Designing a minibinder against a bacterial RES domain-containing protein

Target sequence: MAAETRSFWRIVKHRYAAHAMDGEGARLYGGRWNLRDTTAVYLSESLSLAALELFVHLAPEDSRLRFVAIEVVVPADVAVETVGIGELPDDWTSEPPLEGTQRIGTEWCESMRTAFLRIPSAIVPGEWNVLLNPRHPDWQRCATGKPVAFGFDGRMWKK

Starting binder sequence: QEDELEEVLEEYRANLHQPPDQYNYLDLAYHLLRRRRSRSSSSSSSSSRERDDELIELFFEFLNNDDGDPERDERIVERMLRVLRQ

Predicted structure:
Amino acid sequence: MAAETRSFWRIVKHRYAAHAMDGEGARLYGGRWNLRDTTAVYLSESLSLAALELFVHLAPEDSRLRFVAIEVVVPADVAVETVGIGELPDDWTSEPPLEGTQRIGTEWCESMRTAFLRIPSAIVPGEWNVLLNPRHPDWQRCATGKPVAFGFDGRMWKK
Amino acid sequence: QEDELEEVLEEYRANLHQPPDQYNYLDLAYHLLRRRRSRSSSSSSSSSRERDDELIELFFEFLNNDDGDPERDERIVERMLRVLRQ
Repeated sequence: MAAETRSFWRIVKHRYAAHAMDGEGARLYGGRWNLRDTTAVYLSESLSLAALELFVHLAPEDSRLRFVAIEVVVPADVAVETVGIGELPDDWTSEPPLEGTQRIGTEWCESMRTAFLRIPSAIVPGEWNVLLNPRHPDWQRCATGKPVAFGFDGRMWKK
Repeated sequence: QEDELEEVLEEYRANLHQPPDQYNYLDLAYHLLRRRRSRSSSSSSSSSRERDDELIELFFEFLNNDDGDPERDERIVERMLRVLRQ
């Protein structure tokens, strides 16, 4: 019988494909779920969610950029921790992100409890993104798929 | 501001042969340029807008280039710095 797996997704600019899982973007900029200087990789449970999470940050001129989608294949027995919505600060969806969720993800990274943390999407209620700690030993048990060209449909850039 | 973008581009050039760090510096530089263009559209300097437009074209030349030639990449960043320093 084939081993059970699950998949997570990340979309990056074509130029950065070889570095998609190094966590340096989050370390340099911070994110909703990490303070600056914390290495983390933001994934989504579906390719469509990954696309929406990227698209909300694009400007019209970014239609000229090339992107790739990368599948992360995770063995079913790799632990994934989940953050419950009841544990979140009331203002967790704020833009820009606030320190409450940043501390949650940073503390999780520092704990080394799991390689993955399921976090709710601030954009699509009921759907989930996934934080990867690339320093966690269980990351070595995962595989990444070959990068596949990804394009946003031209109709998405209207207006 | 101009000083922050220039500093980030100089950091890229200093780290040209250390690939993981160099790509993150250029992504930061692109982010700074876009934020700056958003603000400059409300201040009416036409020469500043033309310079920013030229910088964005140079960033697309870099970002869409897929052969990873360090000498070409360095030449593009030198052109960016020259444009920024006008």

All structures and binding effects described here were computed, and none was measured.

1. Phe60Ile, in the binder's helix 3, came out ahead of the starting design in the prediction and became the current lead. Phenylalanine had rested against target Glu61, Arg64 and Leu65. Isoleucine kept the last two, while binder Ile56 took over Glu61 and binder Asn64 settled against target Arg66. The smaller hydrophobic side chain may have let its neighbours fit more closely.

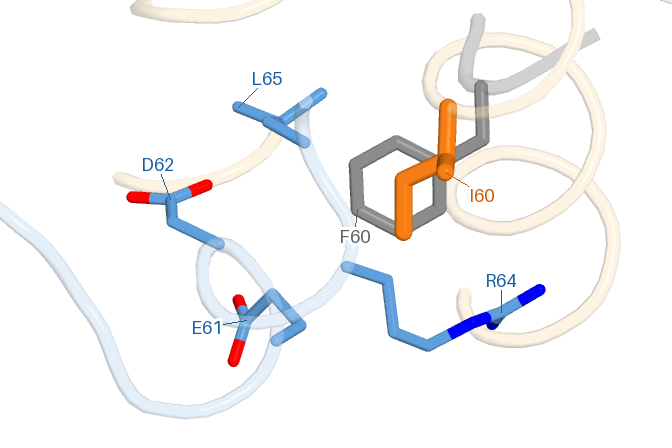
Phe60Ile beside target Glu61, Arg64 and Leu65, with the old side chain gray, the new one orange and target residues blue. Throughout, dashed lines are the polar contacts of just the one model drawn; some don't hold up in repeat predictions, and the text doesn't count them.

2. Pro20Gly, in helix 2, came out level with the current lead and was not kept. Proline had touched target His19, whereas glycine made no lasting contact, so that packing seemed dispensable.

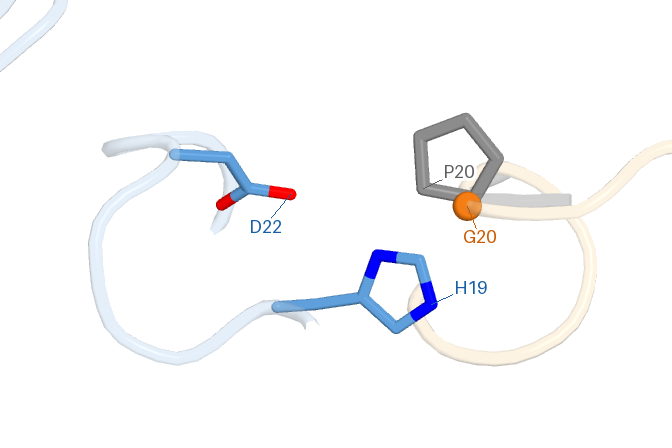
Pro20Gly near target His19 and Asp22.

3. Leu28His in helix 2 and Glu57Asp in helix 3 together came out ahead in the prediction, and both were carried forward. Histidine still lay against target Tyr29 but lost leucine's backbone hydrogen bond to it. Aspartate preserved the salt bridge to target Arg64, and binder Arg72 moved near the similarly charged target Arg15. These contacts did not explain the gain.

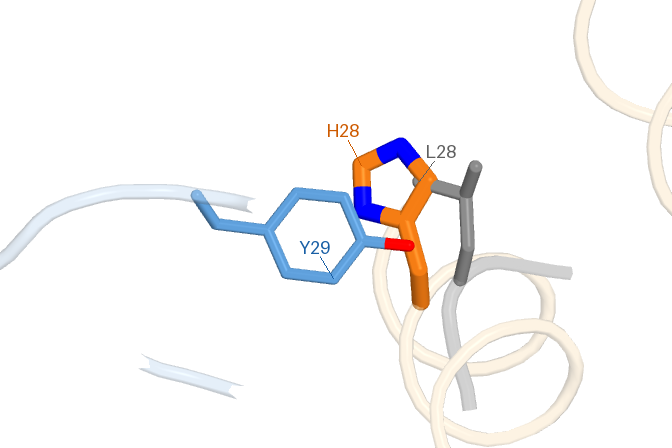
Leu28His beside target Tyr29.

4. With Asp57Trp, the candidate fell behind the current lead. Tryptophan packed against target Arg64 but could not form aspartate's salt bridge, suggesting that this arginine was better served by an opposite charge than by a large ring.

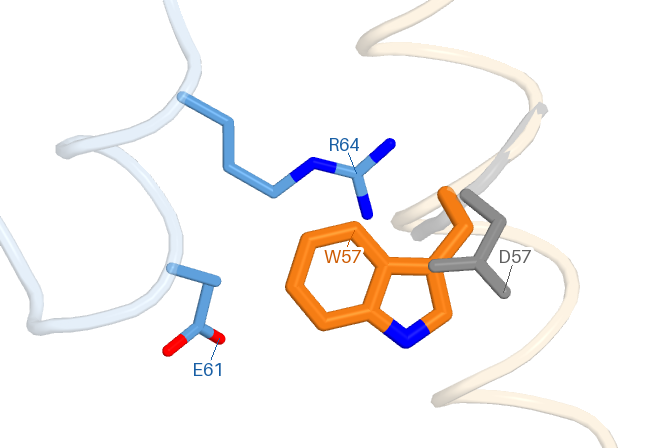
Asp57Trp near target Glu61 and Arg64.

5. Tyr23Asp and Arg37Lys in helix 2, with Leu63Ile in helix 3, came out behind in the prediction. Tyrosine had covered target Arg15, Tyr16 and His19; aspartate kept only the Tyr16 packing and formed a salt bridge to Arg15. Lysine grazed target Glu61 where arginine had held no stable contact, and isoleucine, like leucine, met target Lys13 and Leu65. No single replacement could be blamed.

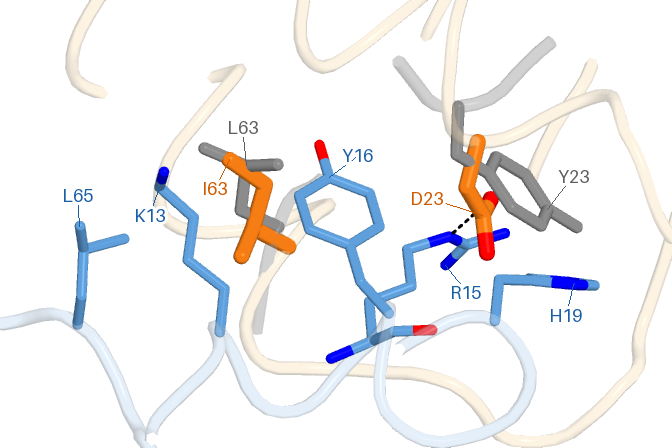
Leu63Ile and Tyr23Asp among target Lys13, Arg15, Tyr16, His19 and Leu65.

6. Pro20Gly, Tyr23Asp and Asn24Ala, all in helix 2, came out ahead, making this candidate the current lead. Glycine again gave up target His19, but Asp23 now hydrogen-bonded to it while packing on target Tyr16. Alanine kept asparagine's contact with target Glu24 and lost target Leu28. Binder Asp27 gained a hydrogen bond to Tyr16, and binder Arg72 no longer sat near target Arg15. Smaller side chains may have seated the helix better, though the credit belonged to the set.

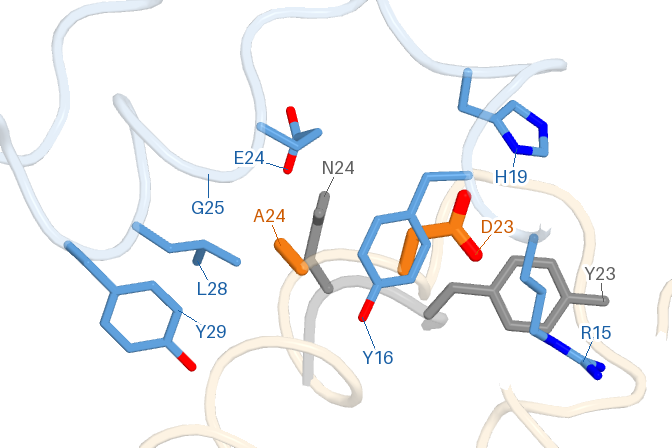
Asn24Ala and Tyr23Asp near target Tyr16, His19, Glu24 and Leu28.

7. The prediction put Ala24Tyr behind the current lead. Tyrosine reached beyond target Glu24 to Asp22, Gly25 and Leu28, hydrogen-bonding to Asp22. However, binder Tyr25, Tyr30 and Ile60 lost their packing on target Leu28, Lys13 and Glu61, respectively. The ring probably won its local contacts by displacing others.

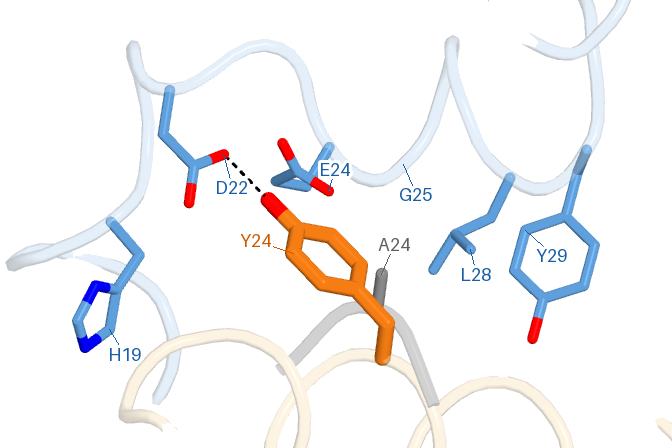
Ala24Tyr near target Asp22, Glu24, Gly25 and Leu28.

8. Ala24Trp with Tyr25Val, neighbours in helix 2, also came out behind. Tryptophan spread over target Tyr16, Glu24 and Gly25, while valine surrendered tyrosine's packing on target Leu28 and only brushed Tyr29. Binder Tyr30 again left target Lys13. This fitted a penalty for bulk at position 24, although shortening Tyr25 could also have mattered.

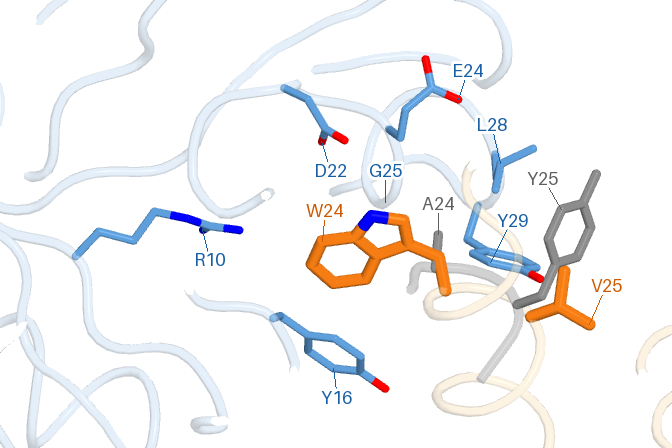
Ala24Trp and Tyr25Val near target Tyr16, Glu24, Gly25, Leu28 and Tyr29.

9. Phe62Leu, in helix 3, finished behind in the prediction. The backbone hydrogen bond to target Arg15 survived, but the packing against it disappeared, and new polar links to that arginine from binder Tyr12 and Asp23 did not compensate. A flat aromatic ring likely suited the arginine better than leucine's branched chain.

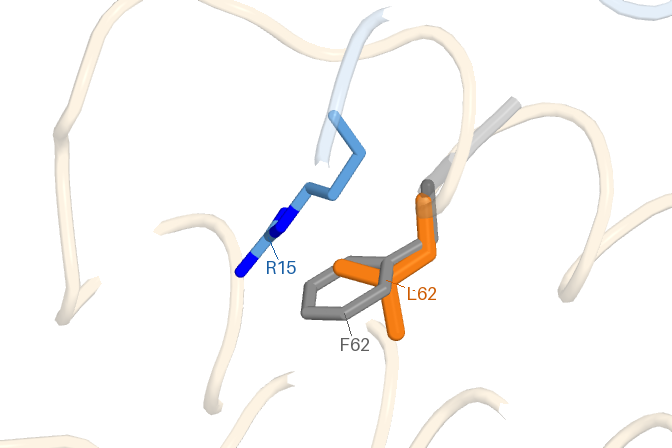
Phe62Leu beside target Arg15.

10. Combining Asp23Leu, Phe62Tyr and, in helix 4, Asp73Tyr left the candidate behind the current lead. Leucine packed on target Arg15, Tyr16 and His19 but lacked aspartate's hydrogen bond to His19. Tyr62 retained the Arg15 packing without the backbone hydrogen bond, and Tyr73 exchanged a salt bridge to Arg15 for a hydrogen bond and packing. Any of these polar losses might have outweighed the added packing.

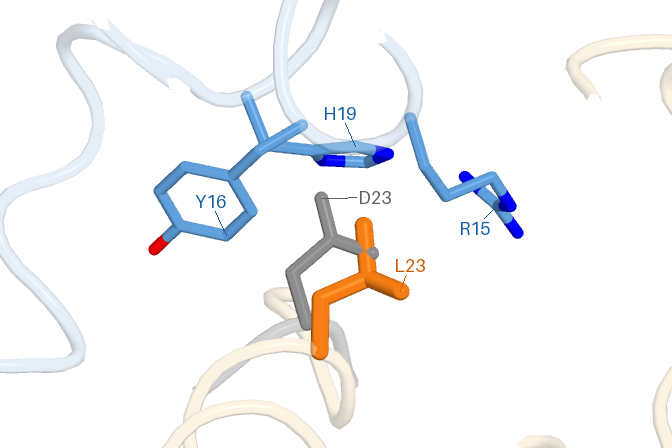
Asp23Leu near target Arg15, Tyr16 and His19.

11. Asp23Glu with Phe62Val came out behind as well. Glutamate packed on target Tyr16 and His19 and made a backbone hydrogen bond to Tyr16, but lost the hydrogen bond to His19. Valine, like leucine before it, kept only the backbone bond to target Arg15. The missing ring was a plausible cause, though it was not isolated here.

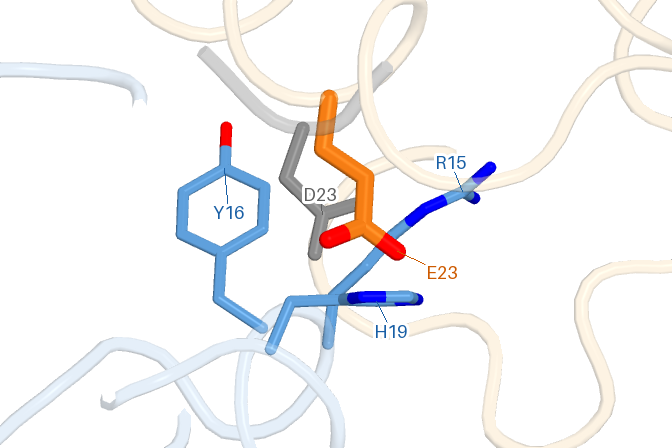
Asp23Glu near target Arg15, Tyr16 and His19.

12. Leu26Phe in helix 2, with Asp57Asn and Asn64His in helix 3, came out far behind in the prediction. Position 26 hardly met the target with either side chain. Asn57 reduced the salt bridge with target Arg64 to a hydrogen bond. His64 lost asparagine's packing on target Leu65 and Arg66 and its hydrogen bond to the Arg66 backbone. Weakening two nearby attachments at once may have accounted for the large drop.

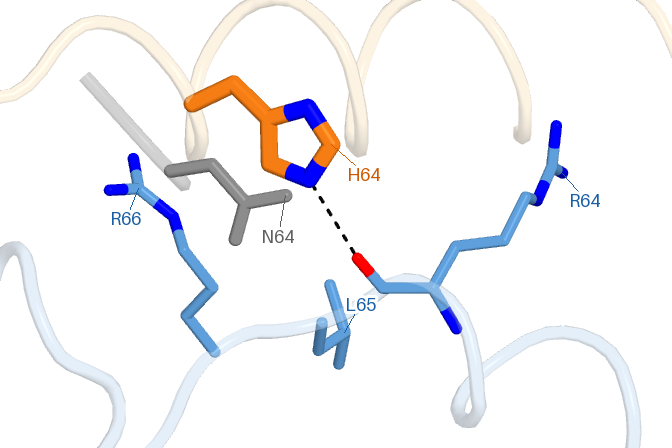
Asn64His beside target Arg64, Leu65 and Arg66.

13. Asp27Gln, in helix 2, put the candidate far behind the current lead. Glutamine kept the packing and backbone hydrogen bond with target Tyr16, but lost a second hydrogen bond to it and the salt bridge to target Lys13. So large an effect from one replacement suggested that a short, charged side chain serving both partners was central to predicted binding.

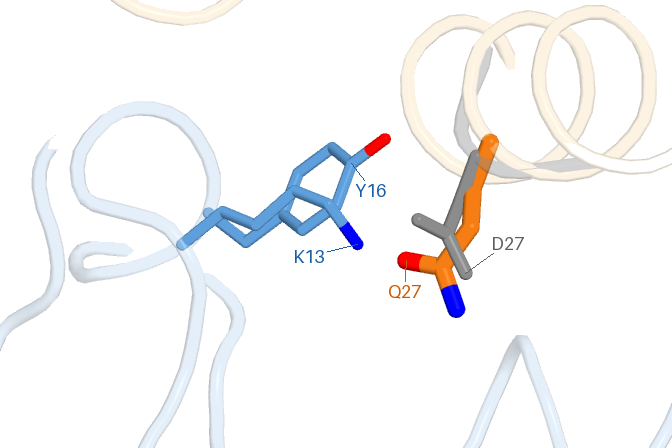
Asp27Gln beside target Lys13 and Tyr16.

14. Asp21Asn in helix 2, Leu63Met in helix 3 and Asp66Thr in the following loop came out behind in the prediction. Asparagine turned a like-charge encounter with target Asp22 into a hydrogen bond. Methionine kept leucine's packing on target Lys13, Tyr16 and Leu65 but lost the bond between its backbone and that of target Arg15. Threonine touched target His14 without aspartate's hydrogen bond. Those losses may have masked a benefit at position 21.

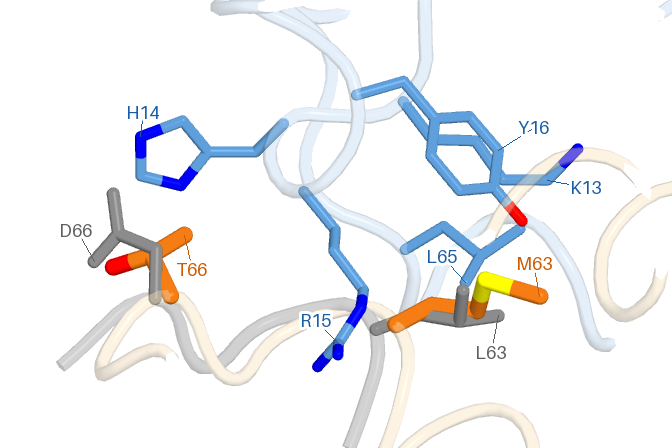
Leu63Met and Asp66Thr near target Lys13, His14, Arg15, Tyr16 and Leu65.

15. Asp21Val came out ahead in the prediction and was kept. Aspartate had lain against target His19, Asp22 and Glu24; valine touched only Glu24. Binder Pro19 gained packing on His19 and binder Tyr25 on target Tyr29, although binder Asp23 lost its hydrogen bond to His19. Removing a negative charge from an acidic patch probably helped.

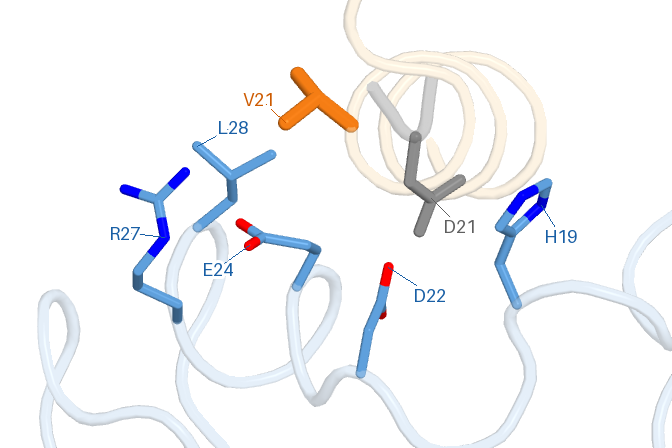
Asp21Val near target His19, Asp22 and Glu24.

Candidate 15 was the best overall, far ahead of the start in the prediction and with a confidently modelled interface. It carried Pro20Gly, Asp21Val, Tyr23Asp, Asn24Ala, Leu28His, Glu57Asp and Phe60Ile.

Final binder sequence: QEDELEEVLEEYRANLHQPGVQDAYLDHAYHLLRRRRSRSSSSSSSSSRERDDELIDLFIEFLNNDDGDPERDERIVERMLRVLRQ

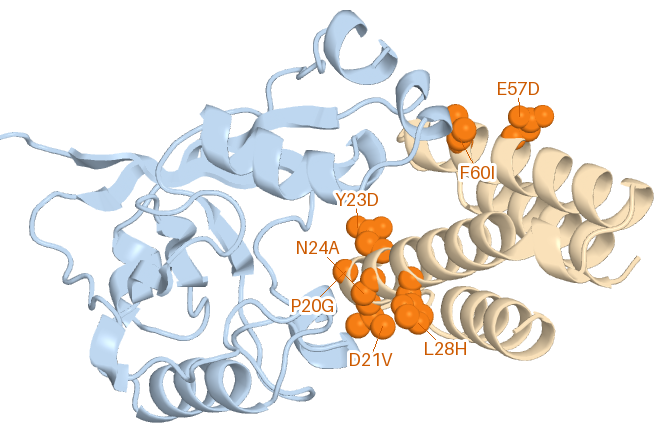
The final complex, with the target pale blue, the binder pale orange and side chains that differ from the start as orange spheres.

For this target, the predictions favored acidic binder residues facing its basic ones: above all Asp27 at Lys13 and Tyr16, and also Asp57 at Arg64. They favored the ring of Phe62 against target Arg15, compact Ile60 against target Arg64 and Leu65, and uncharged Val21 and small Ala24 beside target Glu24. Binder Asp23, Tyr25, Leu63, Asn64, Asp66 and Asp73 also carried the interface but were changed only in combinations, so their requirements were less certain. Binder Tyr30 and Arg34 held target Asp62 and were never varied. The predictions disfavored neutralizing position 27 or 57, removing the ring at 62, placing large rings at 24, and leaving aspartate at 21 beside the target's acidic patch.